The target is an acyl-ACP thioesterase N-terminal hotdog domain-containing protein from Bacteroidota: MTTFTQRISVSFEDLDELEHVNNVRYLFWVQEIAKAHWQSLAPEALQQEYLWVVLSHYIEYKHSAVLGDVIELKTYVEKSEGVTSVRIVEMFHVPSGKLVVKATTNWCLLQAETKRPARIPQSIYQLFHN

The starting design is an 80-residue minibinder: MEKQPVLIEVFYSGEEELLELYAYLHPDEPNPKPGLIYIFKFYGLKVTRKHIQEFVDFMAAYVKKLVPNAEITVKKDLEF

Predicted starting complex, target first:
């Protein structure tokens, strides 16, 4: 199982009028860490041949975050079948270790040229499930 | 080339703290499930109309990124 991590410091532009991280901002972070993970693993040729698109997001908001907090994001692909992968993103407040957000996202693989769903080839499967 | 109608349906229950957004590739809303392309579900949220609009804007931008010729209509069913 290949786990990828990033840390983000909460900045002023992440906040809503209640001085908490805007709930929609976490959605941006979910998609950005997934992209970063894919880019860190996939050879350039695979990145040019294929696209990933979100089919669904399932997000649980557990705890809020405020200015100056450091959030550690951890992500991995839990399973891949046919044309889809299930990705988990968990976001933790540092140093407390409290879970702030848990997201389950279904991603669909497309051929970049045609934009049609593509079966996940073994070369991609092995990147995430080796 | 031609515009692609897309419907975004939004459901919110303050009692359940649940916000749901669905995007459909269809011009005529009587058939809400043909061509379903996105499902976003958010649990544990107490939100205002302004906050809900921010999620709608996020999904709409995502739709436009993938379907540049989308023409988006939004329907909301909100219970605070």
């Amino acid at each position: 199982m290949t786990t990828f991590t990033q840390r983000i410091s909460v900045s002023f532009e992440d906040l809503d009028e209640l001085e908490h991280v805007n709930n929609v901002r976490y959605l941006f972070w979910v998609q950005e860490i997934a992209k970063a993970h894919w880019q860190s693993l996939a050879p350039e040729a695979l990145q040019q041949e294929y696209l990933w698109v979100v089919l669904s997001h399932y997000i649980e908001y557990k705890h809020s975050a405020v200015l100056g907090d450091v959030i550690e994001l951890k992500t991995y692909v839990e399973k891949s079948e046919g044309v889809t992968s299930v990705r988990i993103v968990e976001m933790f407040h540092v140093p407390s270790g409290k879970l702030v957000v848990k997201a389950t996202t279904n991603w669909c693989l497309l051929q970049a040229e045609t934009k049609r769903p593509a079966r996940i080839p073994q070369s991609i499967y092995q990147l995430f499930h080796n | 080339m031609e515009k692609q109608p897309v419907l975004i349906e939004v459901f919110y229950s303050g009692e359940e703290e649940l916000l749901e957004l669905y995007a459909y590739l269809h011009p005529d809303e009587p058939n809400p499930k043909p061509g379903l392309i996105y499902i976003f579900k958010f649990y544990g949220l107490k939100v205002t109309r302004k906050h809900i609009q921010e999620f709608v804007d996020f999904m709409a931008a995502y739709v436009k990124k993938l379907v540049p010729n989308a023409e988006i209509t939004v329907k909301k069913d909100l219970e605070f």

The site combines an exposed strand with a neighbouring helix. Binder residues Ile39, Lys41 and Tyr43 hydrogen-bond, backbone to backbone, with the target strand from Leu55 to Tyr61. Between them, Phe40 and Phe42 reach Leu27 on the target helix. The binder's own helix lays Phe55 and Phe58 around target Val24 and offers polar partners to target Glu17 and Asn22. All structures and binding effects here are computed estimates that await experimental confirmation.

## Mutant 1: along the pairing strand

With Ile39→Tyr + Phe40→Asp + Gly44→Met applied, predicted binding falls far below that of the starting design. Asp40 loses the phenyl ring's contact with target Leu27, Tyr39 meets target Ser56 but lacks the backbone bond to His57, and Met44 finds no lasting partner. A carboxylate probably suits this hydrophobic surface poorly. The start remains the working design, the parent of each mutant until one improves on it.

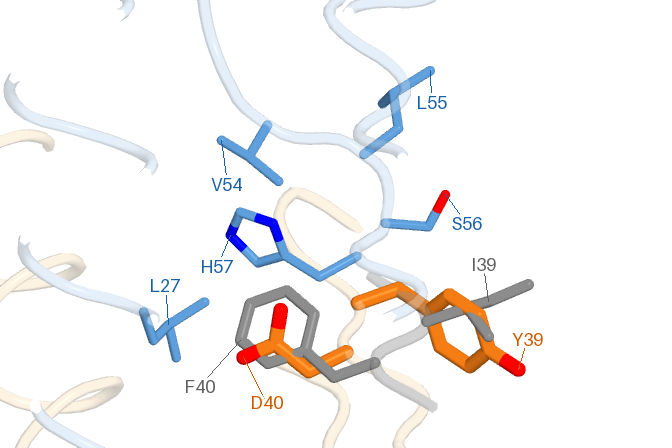
Ile39→Tyr + Phe40→Asp, with old side chains gray, new ones orange, and target residues including Leu27, Ser56 and His57 blue. The close-ups each come from a single predicted structure, whose polar contacts are dashed; only those that persist from model to model count as bonds in the text.

## Mutant 2: branched side chains

The Phe40→Thr + Phe58→Val mutant is predicted to be far less able to bind. Both original rings touch target Leu27, which shorter, branched side chains may struggle to cover. No reliable bound arrangement emerges, so the new contacts are unknown.

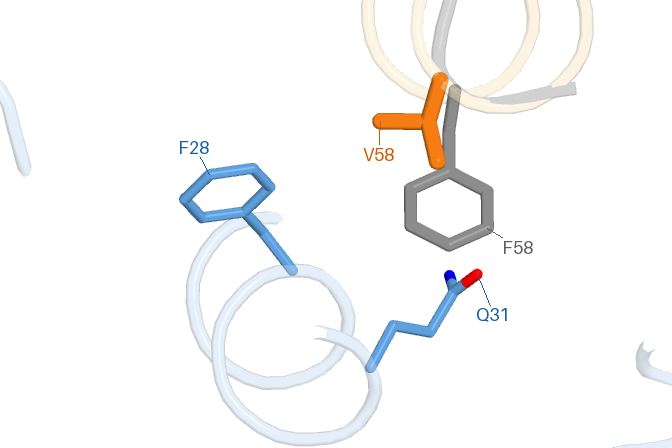
Phe58→Val near target Phe28 and Gln31, with the old binder overlaid on the new pose.

## Mutant 3: proline and alanine

If Phe40→Pro + Glu54→Ala goes ahead, the working design is expected to remain much the better binder. Proline lacks an amide hydrogen and may distort the pairing strand, while alanine cannot reproduce the glutamate's hydrogen bond to target Asn22. The mutant's placement is uncertain.

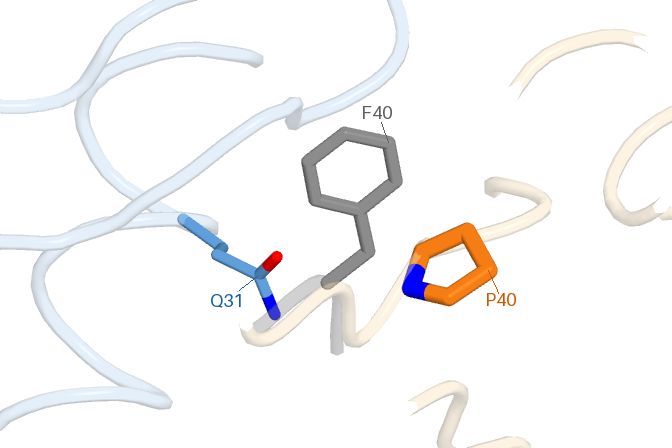
Phe40→Pro near target Gln31, with the old binder overlaid on the new pose.

## Mutant 4: positions 41 and 62

With Lys41→Thr + Tyr62→Val, modelled binding is greatly reduced. Binder Lys41 normally lies against target Tyr58, and binder Tyr62 hydrogen-bonds to the backbone of target Val54. Threonine has less reach and valine has no hydroxyl, though the complex is too poorly defined to confirm either explanation.

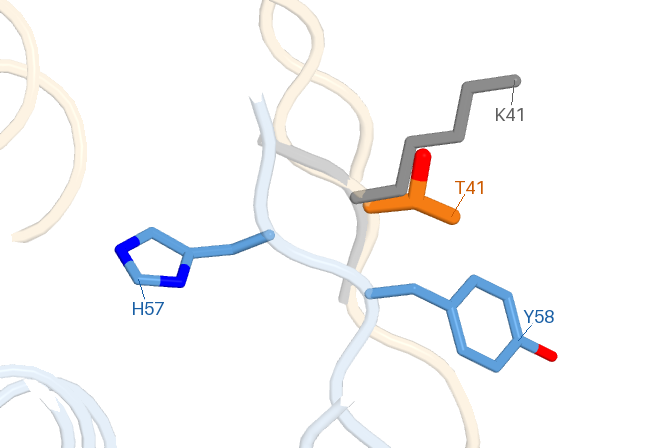
Lys41→Thr beside target His57 and Tyr58.

## Mutant 5: strand, loop and helix

The Phe40→Leu + Leu45→Tyr + Phe55→Glu mutant is computed to bind far less well, and it has no settled position on the target. The substitutions remove rings from target Leu27 and Val24 and add bulk where the binder's loop meets Asn23 and Tyr61. Any of them could contribute.

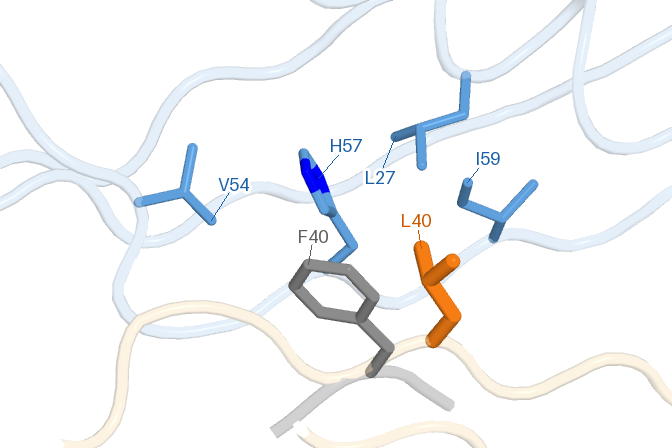
Phe40→Leu among target Leu27, Val54, His57 and Ile59.

## Mutant 6: the strand's end

If Phe42→Leu + Gly44→Ala + Leu45→His is introduced, the working design keeps a wide lead in predicted binding. All three original residues lie near target Tyr61, and Phe42 also touches Leu27 and Ile59. This hydrophobic cluster may be disrupted, but the new geometry is unresolved.

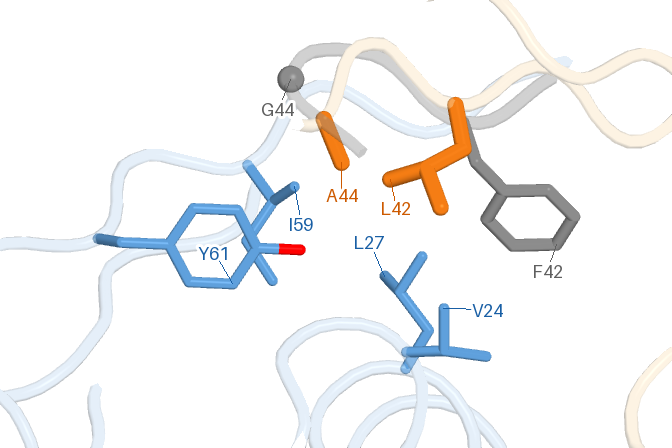
Phe42→Leu + Gly44→Ala near target Leu27, Ile59 and Tyr61, with the old binder overlaid on the new pose.

## Mutant 7: positions 37 and 40

With Ile37→Leu + Phe40→Gln, binding is expected to weaken sharply, and no dependable complex is found. Binder Ile37 only grazes target Val54 and Leu55. Replacing the ring against target Leu27 with a polar amide is a plausible cause, although it is not tested alone.

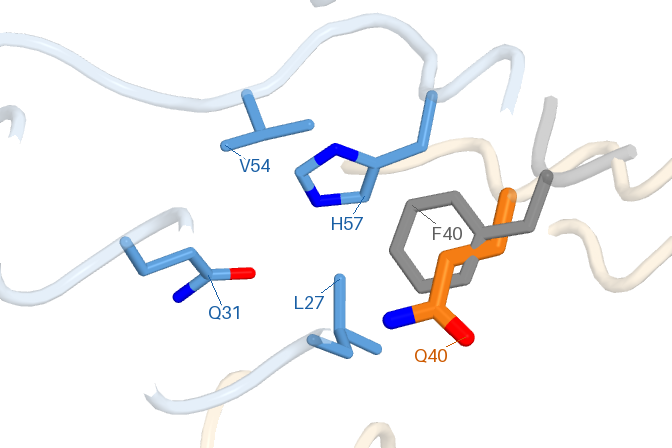
Phe40→Gln among target Leu27, Gln31, Val54 and His57.

## Mutant 8: small polar residues

The Ile39→Ser + Phe40→Ser + Phe58→Asn mutant is predicted to be less able to bind. Ser39 preserves the backbone pairing, and binder Tyr38 gains contact with target His57. However, Ser40 leaves target Leu27, and Asn58 retains Val24 while giving up Leu27, Phe28 and Gln31. Pairing apparently cannot compensate for the lost packing.

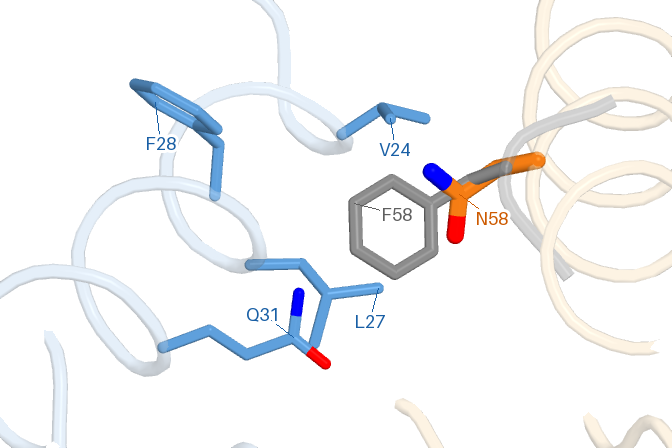
Phe58→Asn facing target Val24, Leu27, Phe28 and Gln31.

## Mutant 9: two new charges

If Phe11→Lys + His51→Glu goes ahead, the working design is expected to be outperformed as a binder. Position 51 trades a hydrogen bond to target Glu17 for one to Asn23, whose amide can donate to a carboxylate. This may offset repulsion from nearby target Asp16. Position 11 has no stable target contact before or after, but could act indirectly. Both substitutions are carried forward.

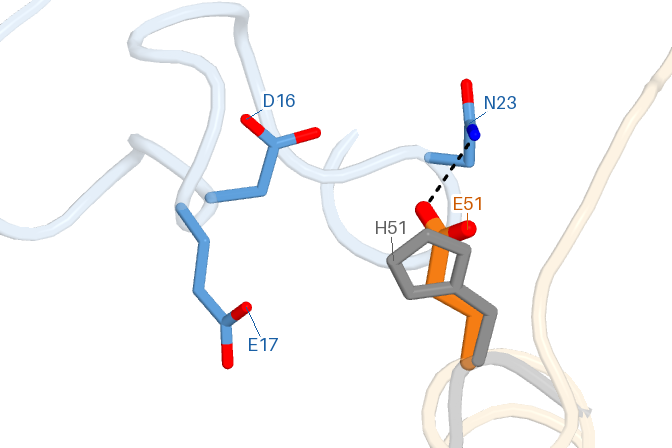
His51→Glu beside target Asp16, Glu17 and Asn23.

## Mutant 10: the first two strands

With Gln4→Arg + Tyr12→Phe + Glu20→Arg added to the new working design, predicted binding drops steeply. None of the original residues steadily touches the target, and the mutant cannot be placed reliably, so contacts do not explain the result.

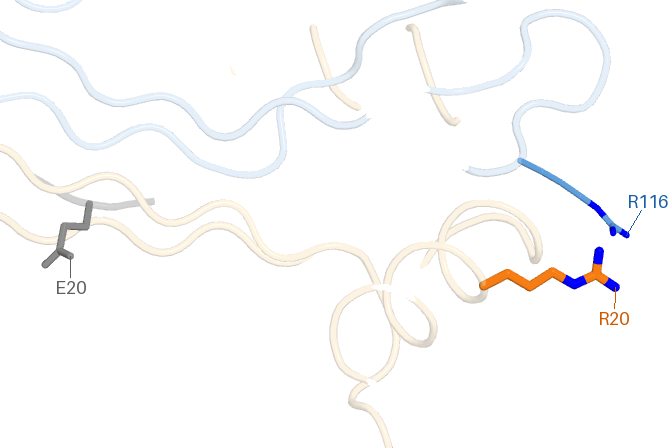
Glu20→Arg near target Arg116, with the old binder overlaid on the new pose.

## Mutant 11: positions 4 and 12

The Gln4→Arg + Tyr12→Phe mutant is also computed to bind far less well, even with Glu20 retained. Neither position engages the target, yet the binder shifts. Its Phe40, Tyr43 and Glu51 lose their respective interactions with target Leu27, Tyr58 and Asn23, suggesting an effect transmitted through the fold.

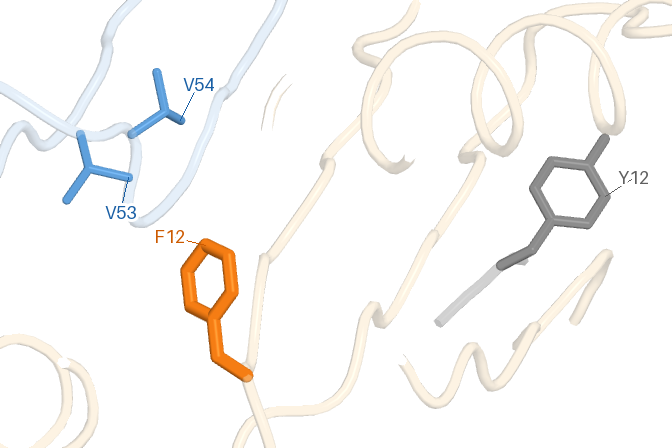
Tyr12→Phe with target Val53 and Val54, the old binder overlaid on the new pose.

## Mutant 12: positions 41 and 54

If Lys41→Met + Glu54→Arg is introduced, the working design remains by far the better predicted binder. Binder Lys41 rests on target Tyr58, while binder Glu54 touches Val24 and hydrogen-bonds to Asn22. Arginine cannot accept a hydrogen bond as glutamate does, but without a trustworthy complex that explanation is tentative.

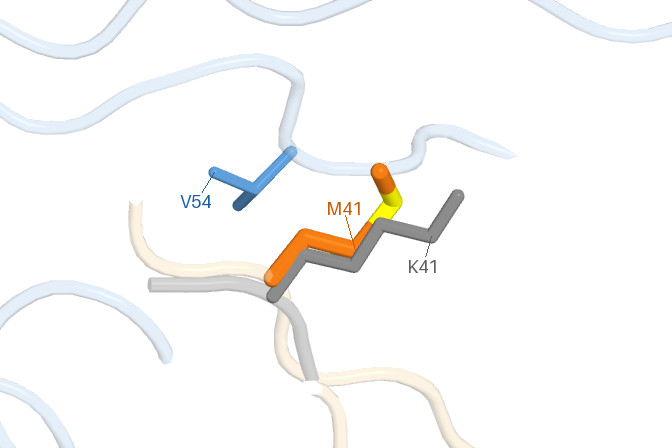
Lys41→Met near target Val54, with the old binder overlaid on the new pose.

## Mutant 13: aliphatic replacements

With Ile39→Val + Phe55→Ile + Phe58→Met, modelled binding is greatly reduced and the binding mode is unclear. The binder's helix gives up both rings facing target Val24, alongside a change in the pairing strand. Preserving hydrophobic character alone seems insufficient.

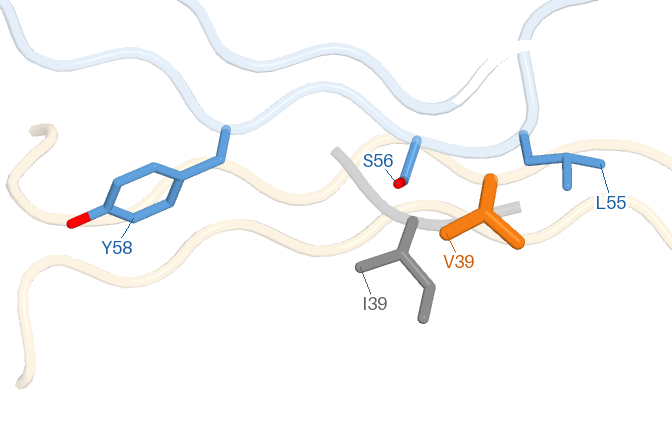
Ile39→Val beside target Leu55, Ser56 and Tyr58.

## Mutant 14: the first strand and its loop

The Gln4→Arg + Tyr12→Phe + Gly14→Lys mutant is predicted to be better able to bind, and becomes the working design. It differs from mutant 11 only by Gly14→Lys, so that substitution accounts for the reversal in this background.

None of the three positions holds a target contact, but the pairing strand slips by two residues. Binder Ile37 takes over the backbone bonds to target Leu55 and His57, Ile39 moves to His57 and Ile59, and Lys41 to Ile59 and Tyr61. Binder Leu36 now rests on target Leu55, while Tyr38 leaves Val54 and Leu55 for Leu27 and His57. Side chains alternate along a strand, so such a shift keeps each on its original face. Replacing a flexible loop glycine may favor this register, though the mechanism is uncertain.

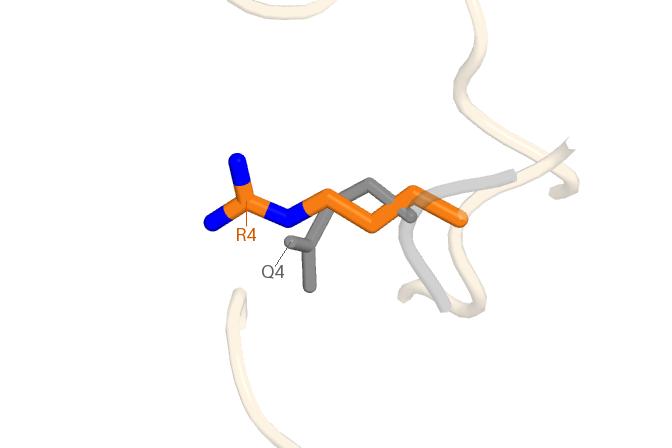
Gln4→Arg, with no target residue close enough to draw.

## Mutant 15: positions 39 and 45

If Ile39→Met + Leu45→Val goes ahead, the working design is roughly matched in predicted binding, and stays in place. Met39 keeps the backbone pairing and the contact with target Tyr58. Val45 adds target Lys62 and His63 to its Tyr61 contact, and binder Lys46 engages Leu18 and Asn23. Losses, including the salt bridge from binder Lys50 to target Glu17, may cancel these gains.

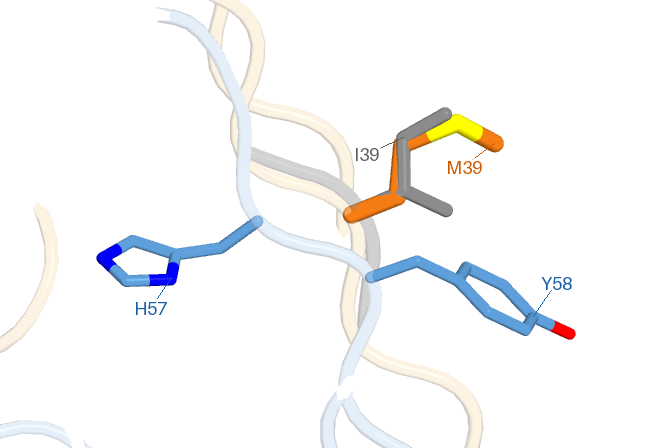
Ile39→Met beside target His57 and Tyr58.

## Mutant 16: exchanging glycines

With Gly35→Val + Phe58→Gly, computed binding is approximately maintained. Position 35 still only brushes target Leu55, while Gly58 abandons the target helix. Binder Leu36 gains target Val54, but binder Lys41 and Lys50 lose Glu60 and Glu17. These contacts do not readily explain the tolerance, but Phe58 appears dispensable in this setting. Neither substitution is kept.

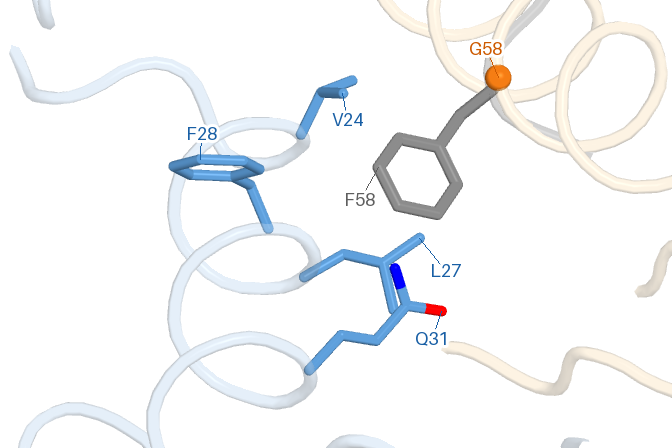
Phe58→Gly facing target Val24, Leu27, Phe28 and Gln31.

## Mutant 17: flanking leucines

The Leu36→Ile + Leu45→Ala mutant is expected to bind about as well, and is not adopted. Ile36 touches target Leu55 more lightly, and Ala45 no longer reaches target Tyr61. Packing at these ends of the strand probably contributes little.

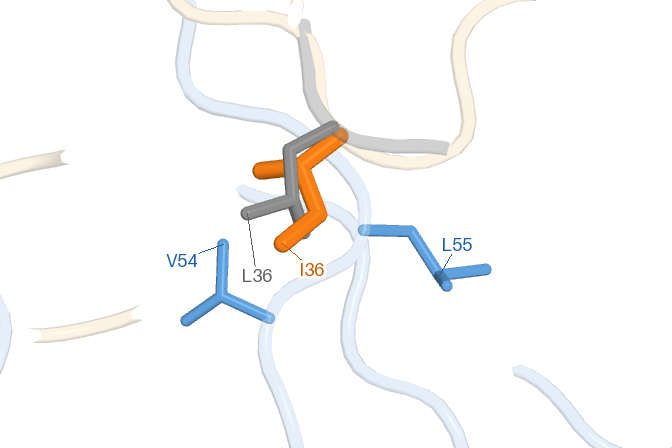
Leu36→Ile beside target Val54 and Leu55.

## Mutant 18: charge reversals

If Glu20→Arg + Lys75→Glu is introduced, predicted binding is about level with the working design, which is retained. Neither position engages the target with either charge, consistent with the neutral result.

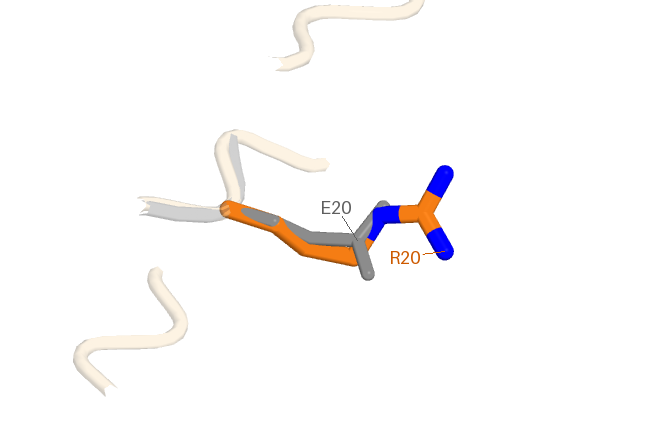
Glu20→Arg, with no target residue close enough to draw.

## Mutant 19: three aromatic positions

With Tyr43→Trp + Phe55→Lys + Tyr62→Met, predicted binding is severely reduced and no clear complex emerges. Tryptophan and methionine lack the hydroxyls available for hydrogen bonding to target Glu60 and the Val54 backbone. Lysine brings charge to a position that covered target Asn23, Val24, Leu27 and Tyr61. Each change could be costly, and none is kept.

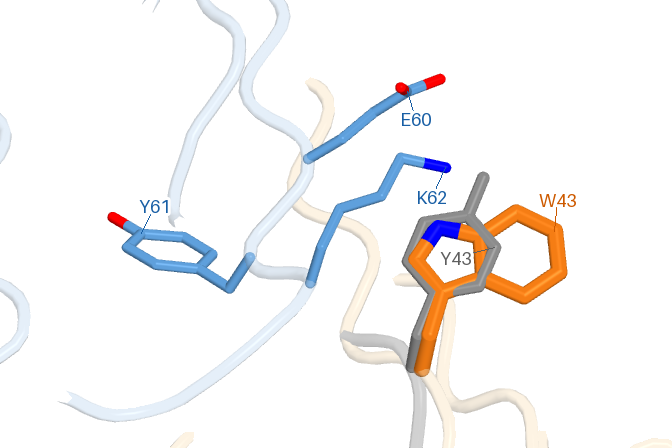
Tyr43→Trp beside target Glu60, Tyr61 and Lys62.

## What this target asks of a binder

The best design is mutant 14, which carries Gln4→Arg + Phe11→Lys + Tyr12→Phe + Gly14→Lys + His51→Glu. Its interface is confidently modelled, and its predicted binding is far better than that of the start.

Its sequence is: MEKRPVLIEVKFSKEEELLELYAYLHPDEPNPKPGLIYIFKFYGLKVTRKEIQEFVDFMAAYVKKLVPNAEITVKKDLEF

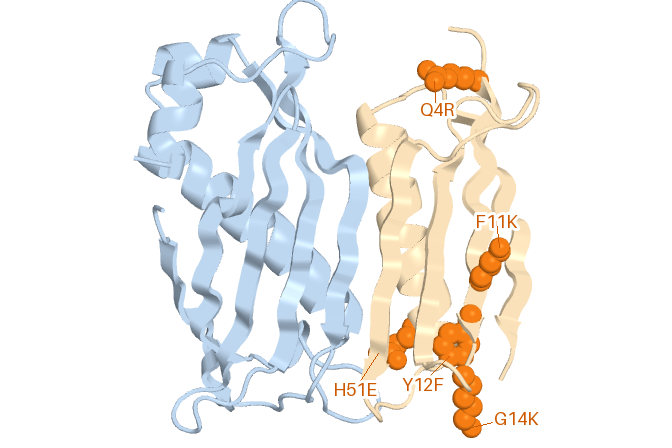
The final complex, with the target pale blue, the binder pale orange, and side chains that differ from the start as orange spheres.

The predictions favor a binder strand that pairs with target Leu55 through Tyr61, using the backbones of binder residues 37, 39, 41 and 43. Strand-compatible side chains suit these positions, with isoleucine or methionine at 39 and a tyrosine at 43 that hydrogen-bonds to target Glu60. Between them, aromatic residues at 38, 40 and 42 cover target Leu27, His57, Ile59 and Tyr61.

On the binder's helix, the favored arrangement has Phe55 against target Val24 and Leu27, Tyr62 bonded to the Val54 backbone, and hydrogen-bond acceptors at 51 and 54 facing Asn23 and Asn22. In the final register, binder positions 36, 45 and 58 appear more forgiving, and the Lys50 salt bridge seems optional.

The predictions argue against small, polar or proline replacements for the strand's aromatic residues, and against charge at binder position 55, although all were tested alongside other substitutions. They also counsel care in the binder's first strand and adjoining loop, where residues with no steady target contact can change how the whole interface aligns.